The starting design is a 124-residue nanobody that sits against a bacterial antibiotic biosynthesis monooxygenase from Pseudomonadota, covering the end of a helix, the following loop and the strand beyond.

Target sequence: MIHVIAIITAKPGKRAEILKNFKDNVPAVHAEKGCIEYGATVDVEGGPFAKFGPDTFVVVEKWETMEDLKAHGASEHMKAYGAKNKDLVANRAVHVLSPA

Starting design: AVQLQASGGGFVQPGGSLRLSCAASGPTLSMYNIGWFRQAPGKEREFVSYINSDGSTTYYADSVKGRFTISRDNSKNTVYLQMNSLRAEDTATYYCAKGSVLYSPDADEGYAWWGQGTQVTVSS

The two are predicted to dock like this:
Amino acid sequence: MIHVIAIITAKPGKRAEILKNFKDNVPAVHAEKGCIEYGATVDVEGGPFAKFGPDTFVVVEKWETMEDLKAHGASEHMKAYGAKNKDLVANRAVHVLSPA
Amino acid sequence: AVQLQASGGGFVQPGGSLRLSCAASGPTLSMYNIGWFRQAPGKEREFVSYINSDGSTTYYADSVKGRFTISRDNSKNTVYLQMNSLRAEDTATYYCAKGSVLYSPDADEGYAWWGQGTQVTVSS
Repeated sequence: MIHVIAIITAKPGKRAEILKNFKDNVPAVHAEKGCIEYGATVDVEGGPFAKFGPDTFVVVEKWETMEDLKAHGASEHMKAYGAKNKDLVANRAVHVLSPA
Repeated sequence: AVQLQASGGGFVQPGGSLRLSCAASGPTLSMYNIGWFRQAPGKEREFVSYINSDGSTTYYADSVKGRFTISRDNSKNTVYLQMNSLRAEDTATYYCAKGSVLYSPDADEGYAWWGQGTQVTVSS
């Protein structure tokens, strides 16, 4: 089992557009072999919690195997998704994690 | 494309029982949350039941509570839906699908690997 935390920071004012493109791509990702979880998250409103900020969202993922994650990264729908976001993303930090 | 295969449907009289099975030849289902849905002709697909990956959490639609039991045998890579006290309104094609913890158990947009389903017909 492979966990992924992808921290995506949009250019100012562009987060909503990236999230729309993300949501449009979700059905294709969920149908992939080995996709256990794949979804976008944002800061909760309010509360005493540390926040990533209004331009950032976090993709939370689980994959059955590393081979499945590699196939995901190489898929045509991920290439198309990346092309749509090319000029919208300011920064990406992708962490690929094993269970402790 | 991966599809979950539902099987075990058939014709049964009201008050009868059936056990449906959900299987796949490739995936290790113990890693996945599984939901059952059904669709009668001319109606929207509706949620029936849900089981999480280790079987510790289950949900049921109100219309089936007390009559249907979802279970899993991860050593056989299979999820089951035991349907007792069947009624005419239970007549439908039954589907199993892979769910996501990021969606409500009854939200069909959180599901993937839809197969052809299995027909259940309850008639006197």

Numbering is sequential along each chain, with no antibody scheme applied. In CDR1, Met31 and Tyr32 meet target Ile36 and Glu64. In CDR3, Lys98, Tyr103, Ala112 and Trp113 gather around target His30 and Ala31, while Ser100, Val101 and Leu102 follow the target strand at Glu37 and Gly39. All structures and outcomes here are computed predictions, with no affinity measured. Each round mutates the baseline, the best design so far.

Round 1 makes Tyr32→Gly, and computed binding goes down sharply. The tyrosine rests on target Ile36 and hydrogen-bonds to Glu64. Glycine has no side chain for either job and may also loosen CDR1, which could explain why the variant has no reliable placement.

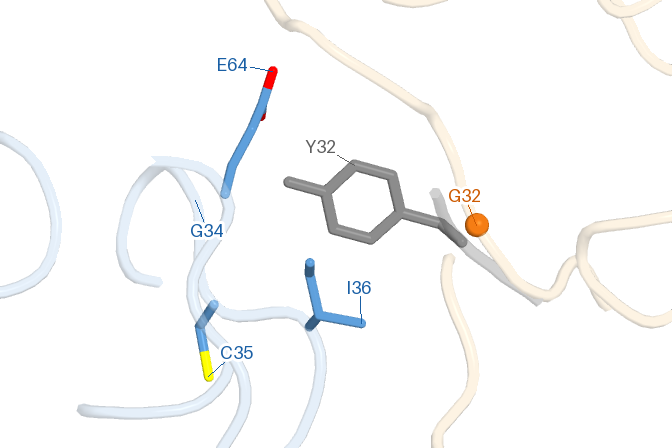
Tyr32→Gly overlaid on the earlier pose, with the old side chain gray, the new residue orange and target residues, including Ile36 and Glu64, blue. Each close-up shows one of several predicted models, with close polar atoms joined by dashes; a bond that most other predictions lack is treated as absent in the text.

Round 2 pairs Met31→Leu with Val101→Ser and far outperforms the baseline in silico. Leucine keeps methionine's packing against target Ile36 and Glu64. Serine retains the backbone hydrogen bond to target Glu37 and replaces valine's packing with a side-chain hydrogen bond. A hydroxyl plausibly suits that carboxylate better, but neither mutation is tested alone. Both carry forward.

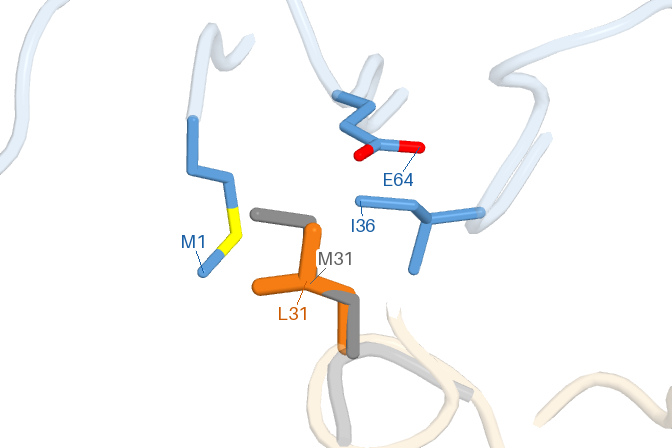
Met31→Leu beside target Met1, Ile36 and Glu64.

With Asn33→Tyr in round 3, computed binding falls steeply. In the baseline, this CDR1 asparagine hydrogen-bonds to target Glu37. The variant yields no trustworthy complex, perhaps because the ring is too bulky to fit beside the glutamate.

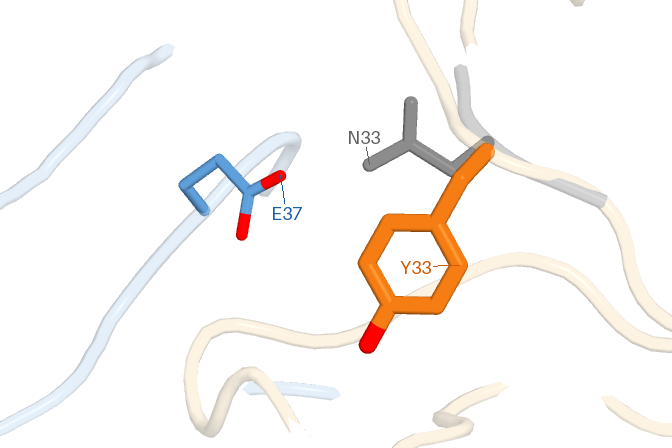
Asn33→Tyr overlaid on the earlier pose, near target Glu37.

Round 4, Leu31→Asp, underperforms badly in silico. Packing on target Ile36 disappears, and a negative charge lands near target Glu64, probably repelling it. Farther away, binder Ser100 and Ser101 lose their hydrogen bonds to target Glu37, with Ser100 turning to target His30 and Cys35 instead.

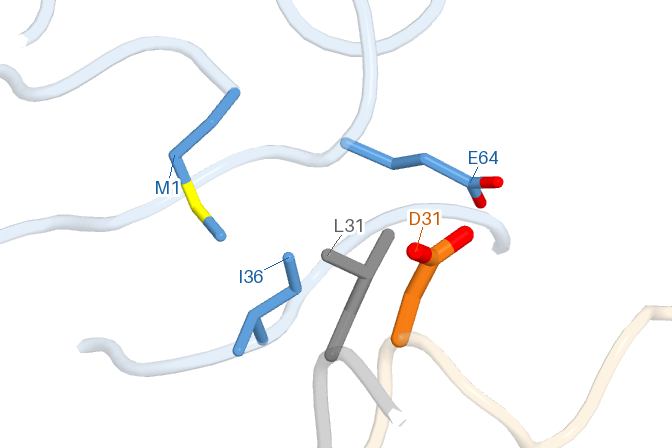
Leu31→Asp with target Met1, Ile36 and Glu64.

Round 5 tries Ser100→Ile, and computed binding drops a long way. Isoleucine replaces a hydroxyl that bonds to target Glu37 with a branched hydrocarbon. No dependable pose emerges, so lost bonding and crowding are only likely causes.

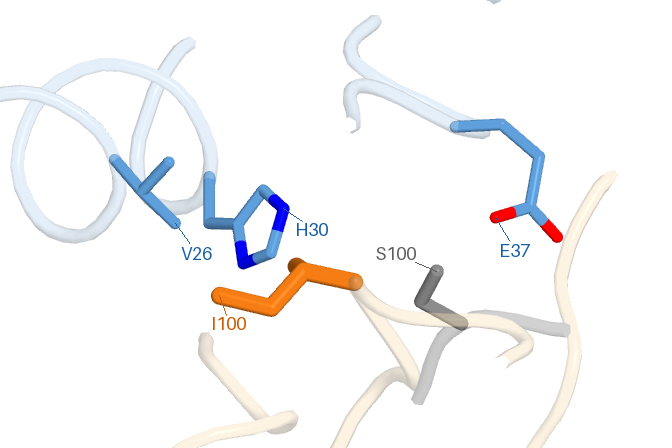
Ser100→Ile overlaid on the earlier pose, with target Val26, His30 and Glu37.

In round 6, Ser100→His and Ser101→Tyr together underperform by a wide margin in silico. Histidine hydrogen-bonds to target His30, and both rings lie against target Glu37. The backbone bond from binder position 101 survives, but both serine side-chain bonds to the glutamate are gone. Packing seems a poor substitute for them.

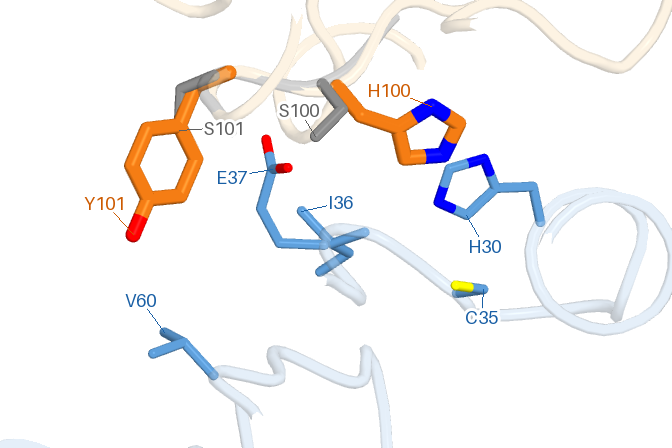
Ser100→His and Ser101→Tyr among target residues including His30, Glu37 and Val60.

Round 7 introduces Leu102→Phe, and computed binding goes up. Leucine touches target Tyr38 and Gly39; phenylalanine keeps these and reaches Val60 too. With no side chain at target Gly39, the strand probably offers room for a flat ring. Phe102 joins the baseline.

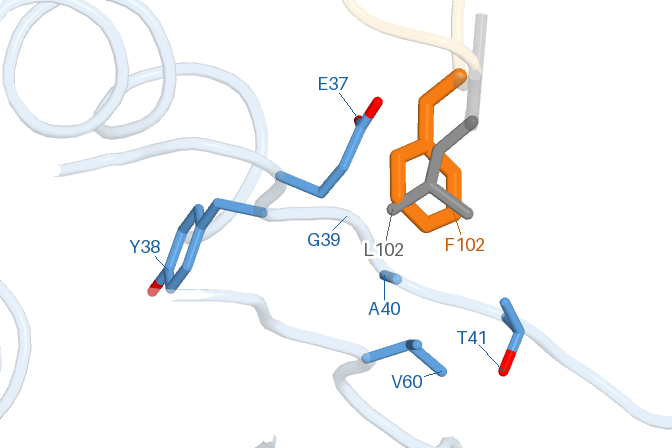
Leu102→Phe against target Glu37 through Thr41 and Val60.

Round 8 combines Ser101→Thr with Trp113→Tyr, sending computed binding far down. Threonine preserves the hydrogen bonds to target Glu37, and both it and binder Phe102 gain packing there. Tyrosine still leans on target Ala31 but bonds to the backbone of target Glu32 and Gly34 instead of Ala31. These contacts neither explain the size of the loss nor single out a mutation.

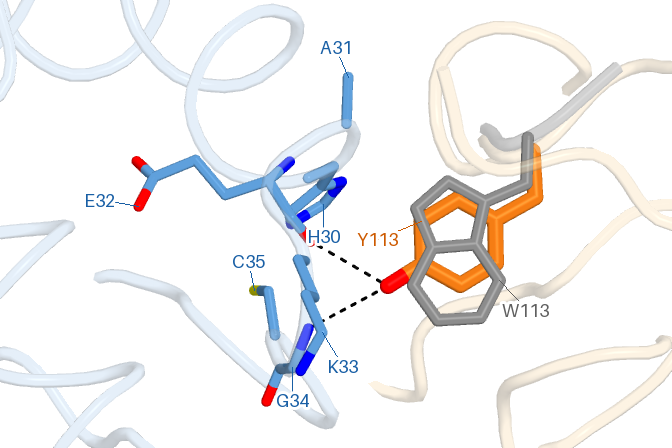
Trp113→Tyr beside target His30 through Cys35.

Tyr32→Glu and Ala112→Ser, in round 9, greatly underperform in silico, and the binder cannot be placed with confidence. Glutamate would put a like charge where tyrosine bonds to target Glu64, while serine adds polarity where alanine touches target His30. Either could contribute.

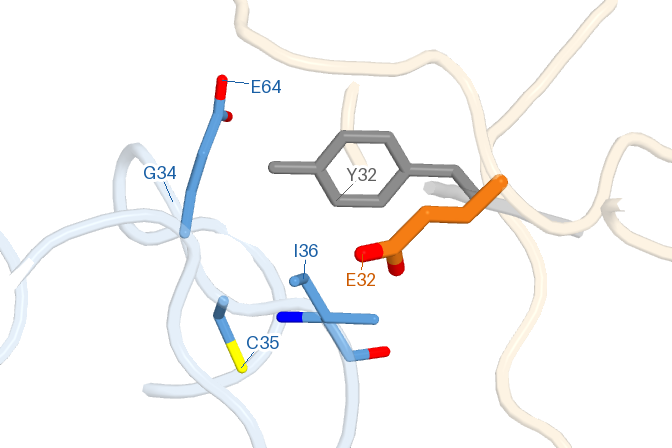
Tyr32→Glu overlaid on the earlier pose, near target Ile36 and Glu64.

Round 10 makes Asp108→Leu, which outperforms the baseline in silico. Neither side chain at this CDR3 position holds a persistent contact with the target, so the contacts leave the gain unexplained. Removing a negative charge from a loop that faces an acidic site might help, as might a change in loop shape. Leu108 is kept.

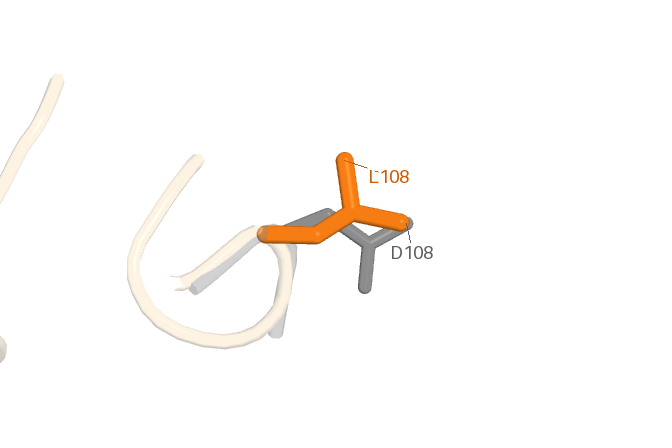
Asp108→Leu, with no target residue close enough to draw.

After Phe102→Ile in round 11, computed binding is much lower. The baseline ring now spreads over target Glu37, Tyr38, Gly39, Thr41 and Val60, whereas isoleucine reaches only Gly39. Binder Thr28 also loses a hydrogen bond to target Glu64. As with leucine, an aliphatic side chain appears to cover too little of this surface.

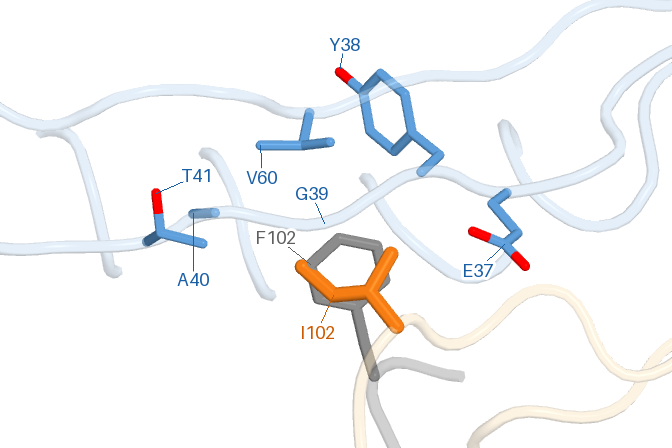
Phe102→Ile against target Glu37 through Thr41 and Val60.

Round 12 reverses a charge with Lys98→Glu and underperforms heavily in silico. Lysine donates hydrogen bonds to the backbone of target His30 and Cys35, where the helix gives way to the loop. A carboxylate cannot donate to those carbonyls, a likely reason that no credible pose is found.

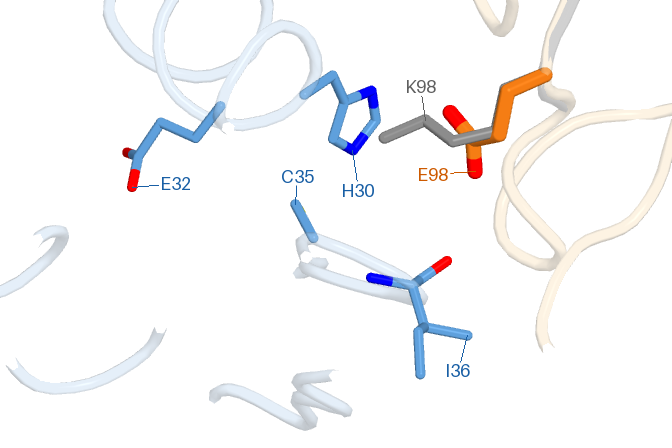
Lys98→Glu overlaid on the earlier pose, near target His30 and Cys35.

In round 13, Tyr32→Arg takes computed binding down sharply. Arginine could in principle pair with target Glu64, but the modelled complex is too uncertain to show it. Losing the ring that lies on target Ile36 may outweigh any attraction.

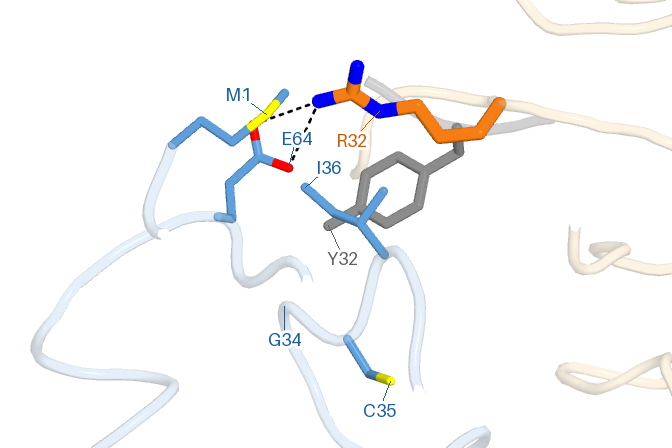
Tyr32→Arg among target residues including Ile36 and Glu64.

Round 14 couples Leu31→Asn with Tyr32→Arg, and the pair falls far short of the baseline in silico. Here arginine forms a salt bridge with target Glu64, touches Ile36 and bonds to the target backbone at Lys33 and Cys35. Asparagine contacts target Met1 and Ile36 but leaves Glu64. Binder Trp113 gains contact with target Lys33, while binder Thr28 loses a bond to Glu64. The new polar contacts apparently cannot replace the fit of leucine and tyrosine.

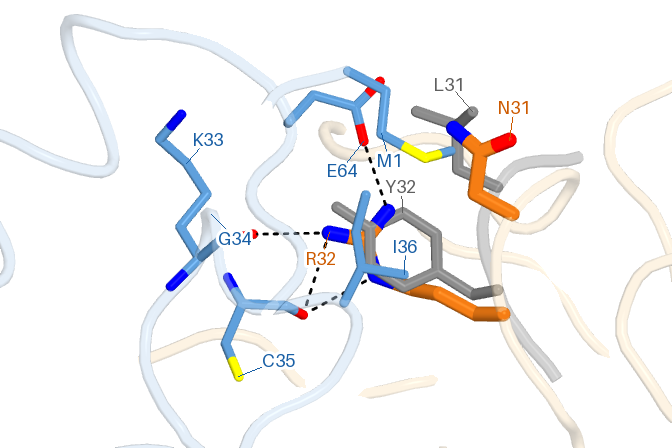
Leu31→Asn and Tyr32→Arg with target residues including Met1, Lys33, Ile36 and Glu64.

Round 15 brings Leu31→Arg and Phe102→Trp; computed binding goes down substantially. Arginine keeps leucine's packing partners and adds a salt bridge to target Glu64. Tryptophan covers the same residues as phenylalanine and adds a hydrogen bond to target Glu37. The contacts do not account for the loss, though strain or the cost of burying polar groups might.

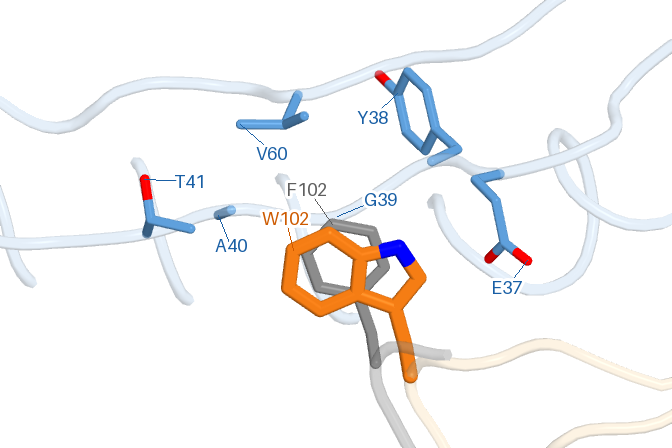
Phe102→Trp against target Glu37 through Thr41 and Val60.

Round 16 tests Asn33→Lys, and computed binding is essentially unchanged. A salt bridge to target Glu37 replaces the hydrogen bond. Flexible lysine seems to fit where tyrosine does not, with its extra attraction perhaps offset by the cost of shedding water. The baseline keeps Asn33.

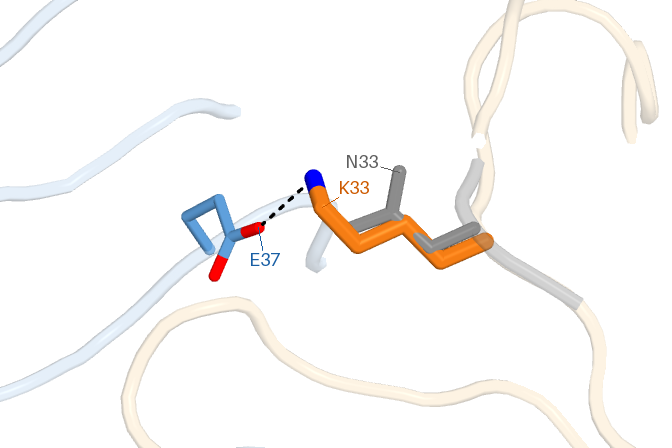
Asn33→Lys beside target Glu37.

The best design overall carries Met31→Leu, Val101→Ser, Leu102→Phe and Asp108→Leu. It far outperforms the start in silico, and its interface is confidently predicted.

Final design: AVQLQASGGGFVQPGGSLRLSCAASGPTLSLYNIGWFRQAPGKEREFVSYINSDGSTTYYADSVKGRFTISRDNSKNTVYLQMNSLRAEDTATYYCAKGSSFYSPDALEGYAWWGQGTQVTVSS

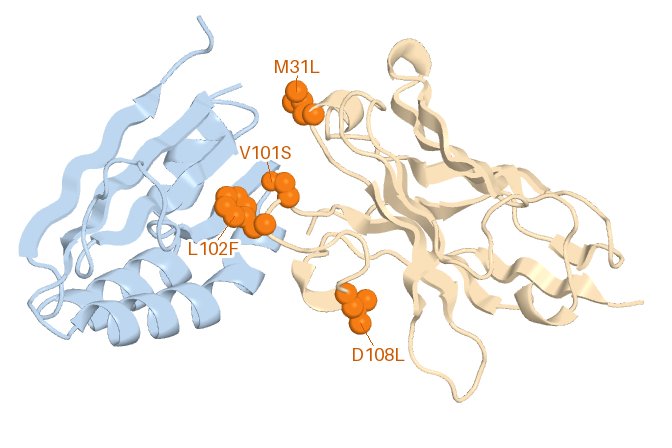
The whole final complex, with the target pale blue, the binder pale orange and side chains that differ from the start as orange spheres.

The predictions favor a binder that surrounds target Glu37 with hydrogen-bond donors: small serines at binder positions 100 and 101, and asparagine or lysine at 33. Over target Gly39 and Val60, they prefer phenylalanine at 102 to leucine or isoleucine. At target Ile36 and Glu64, they favor binder Leu31 and Tyr32, supported by Thr28, combining hydrophobic packing with neutral donors. At the helix end, the favored design holds the target backbone through Lys98 and Trp113, although the tryptophan is only varied in a pair. Away from direct contact, leucine is preferred to aspartate at 108.

The predictions argue against acidic residues facing target Glu64 or replacing binder Lys98, against giving up the Tyr32 ring, and against bulky rings or branched hydrocarbons in place of the donors around target Glu37. No variant with an added salt bridge raises computed binding, so opposite charge alone looks like a poor reason to disturb a side chain that already fits.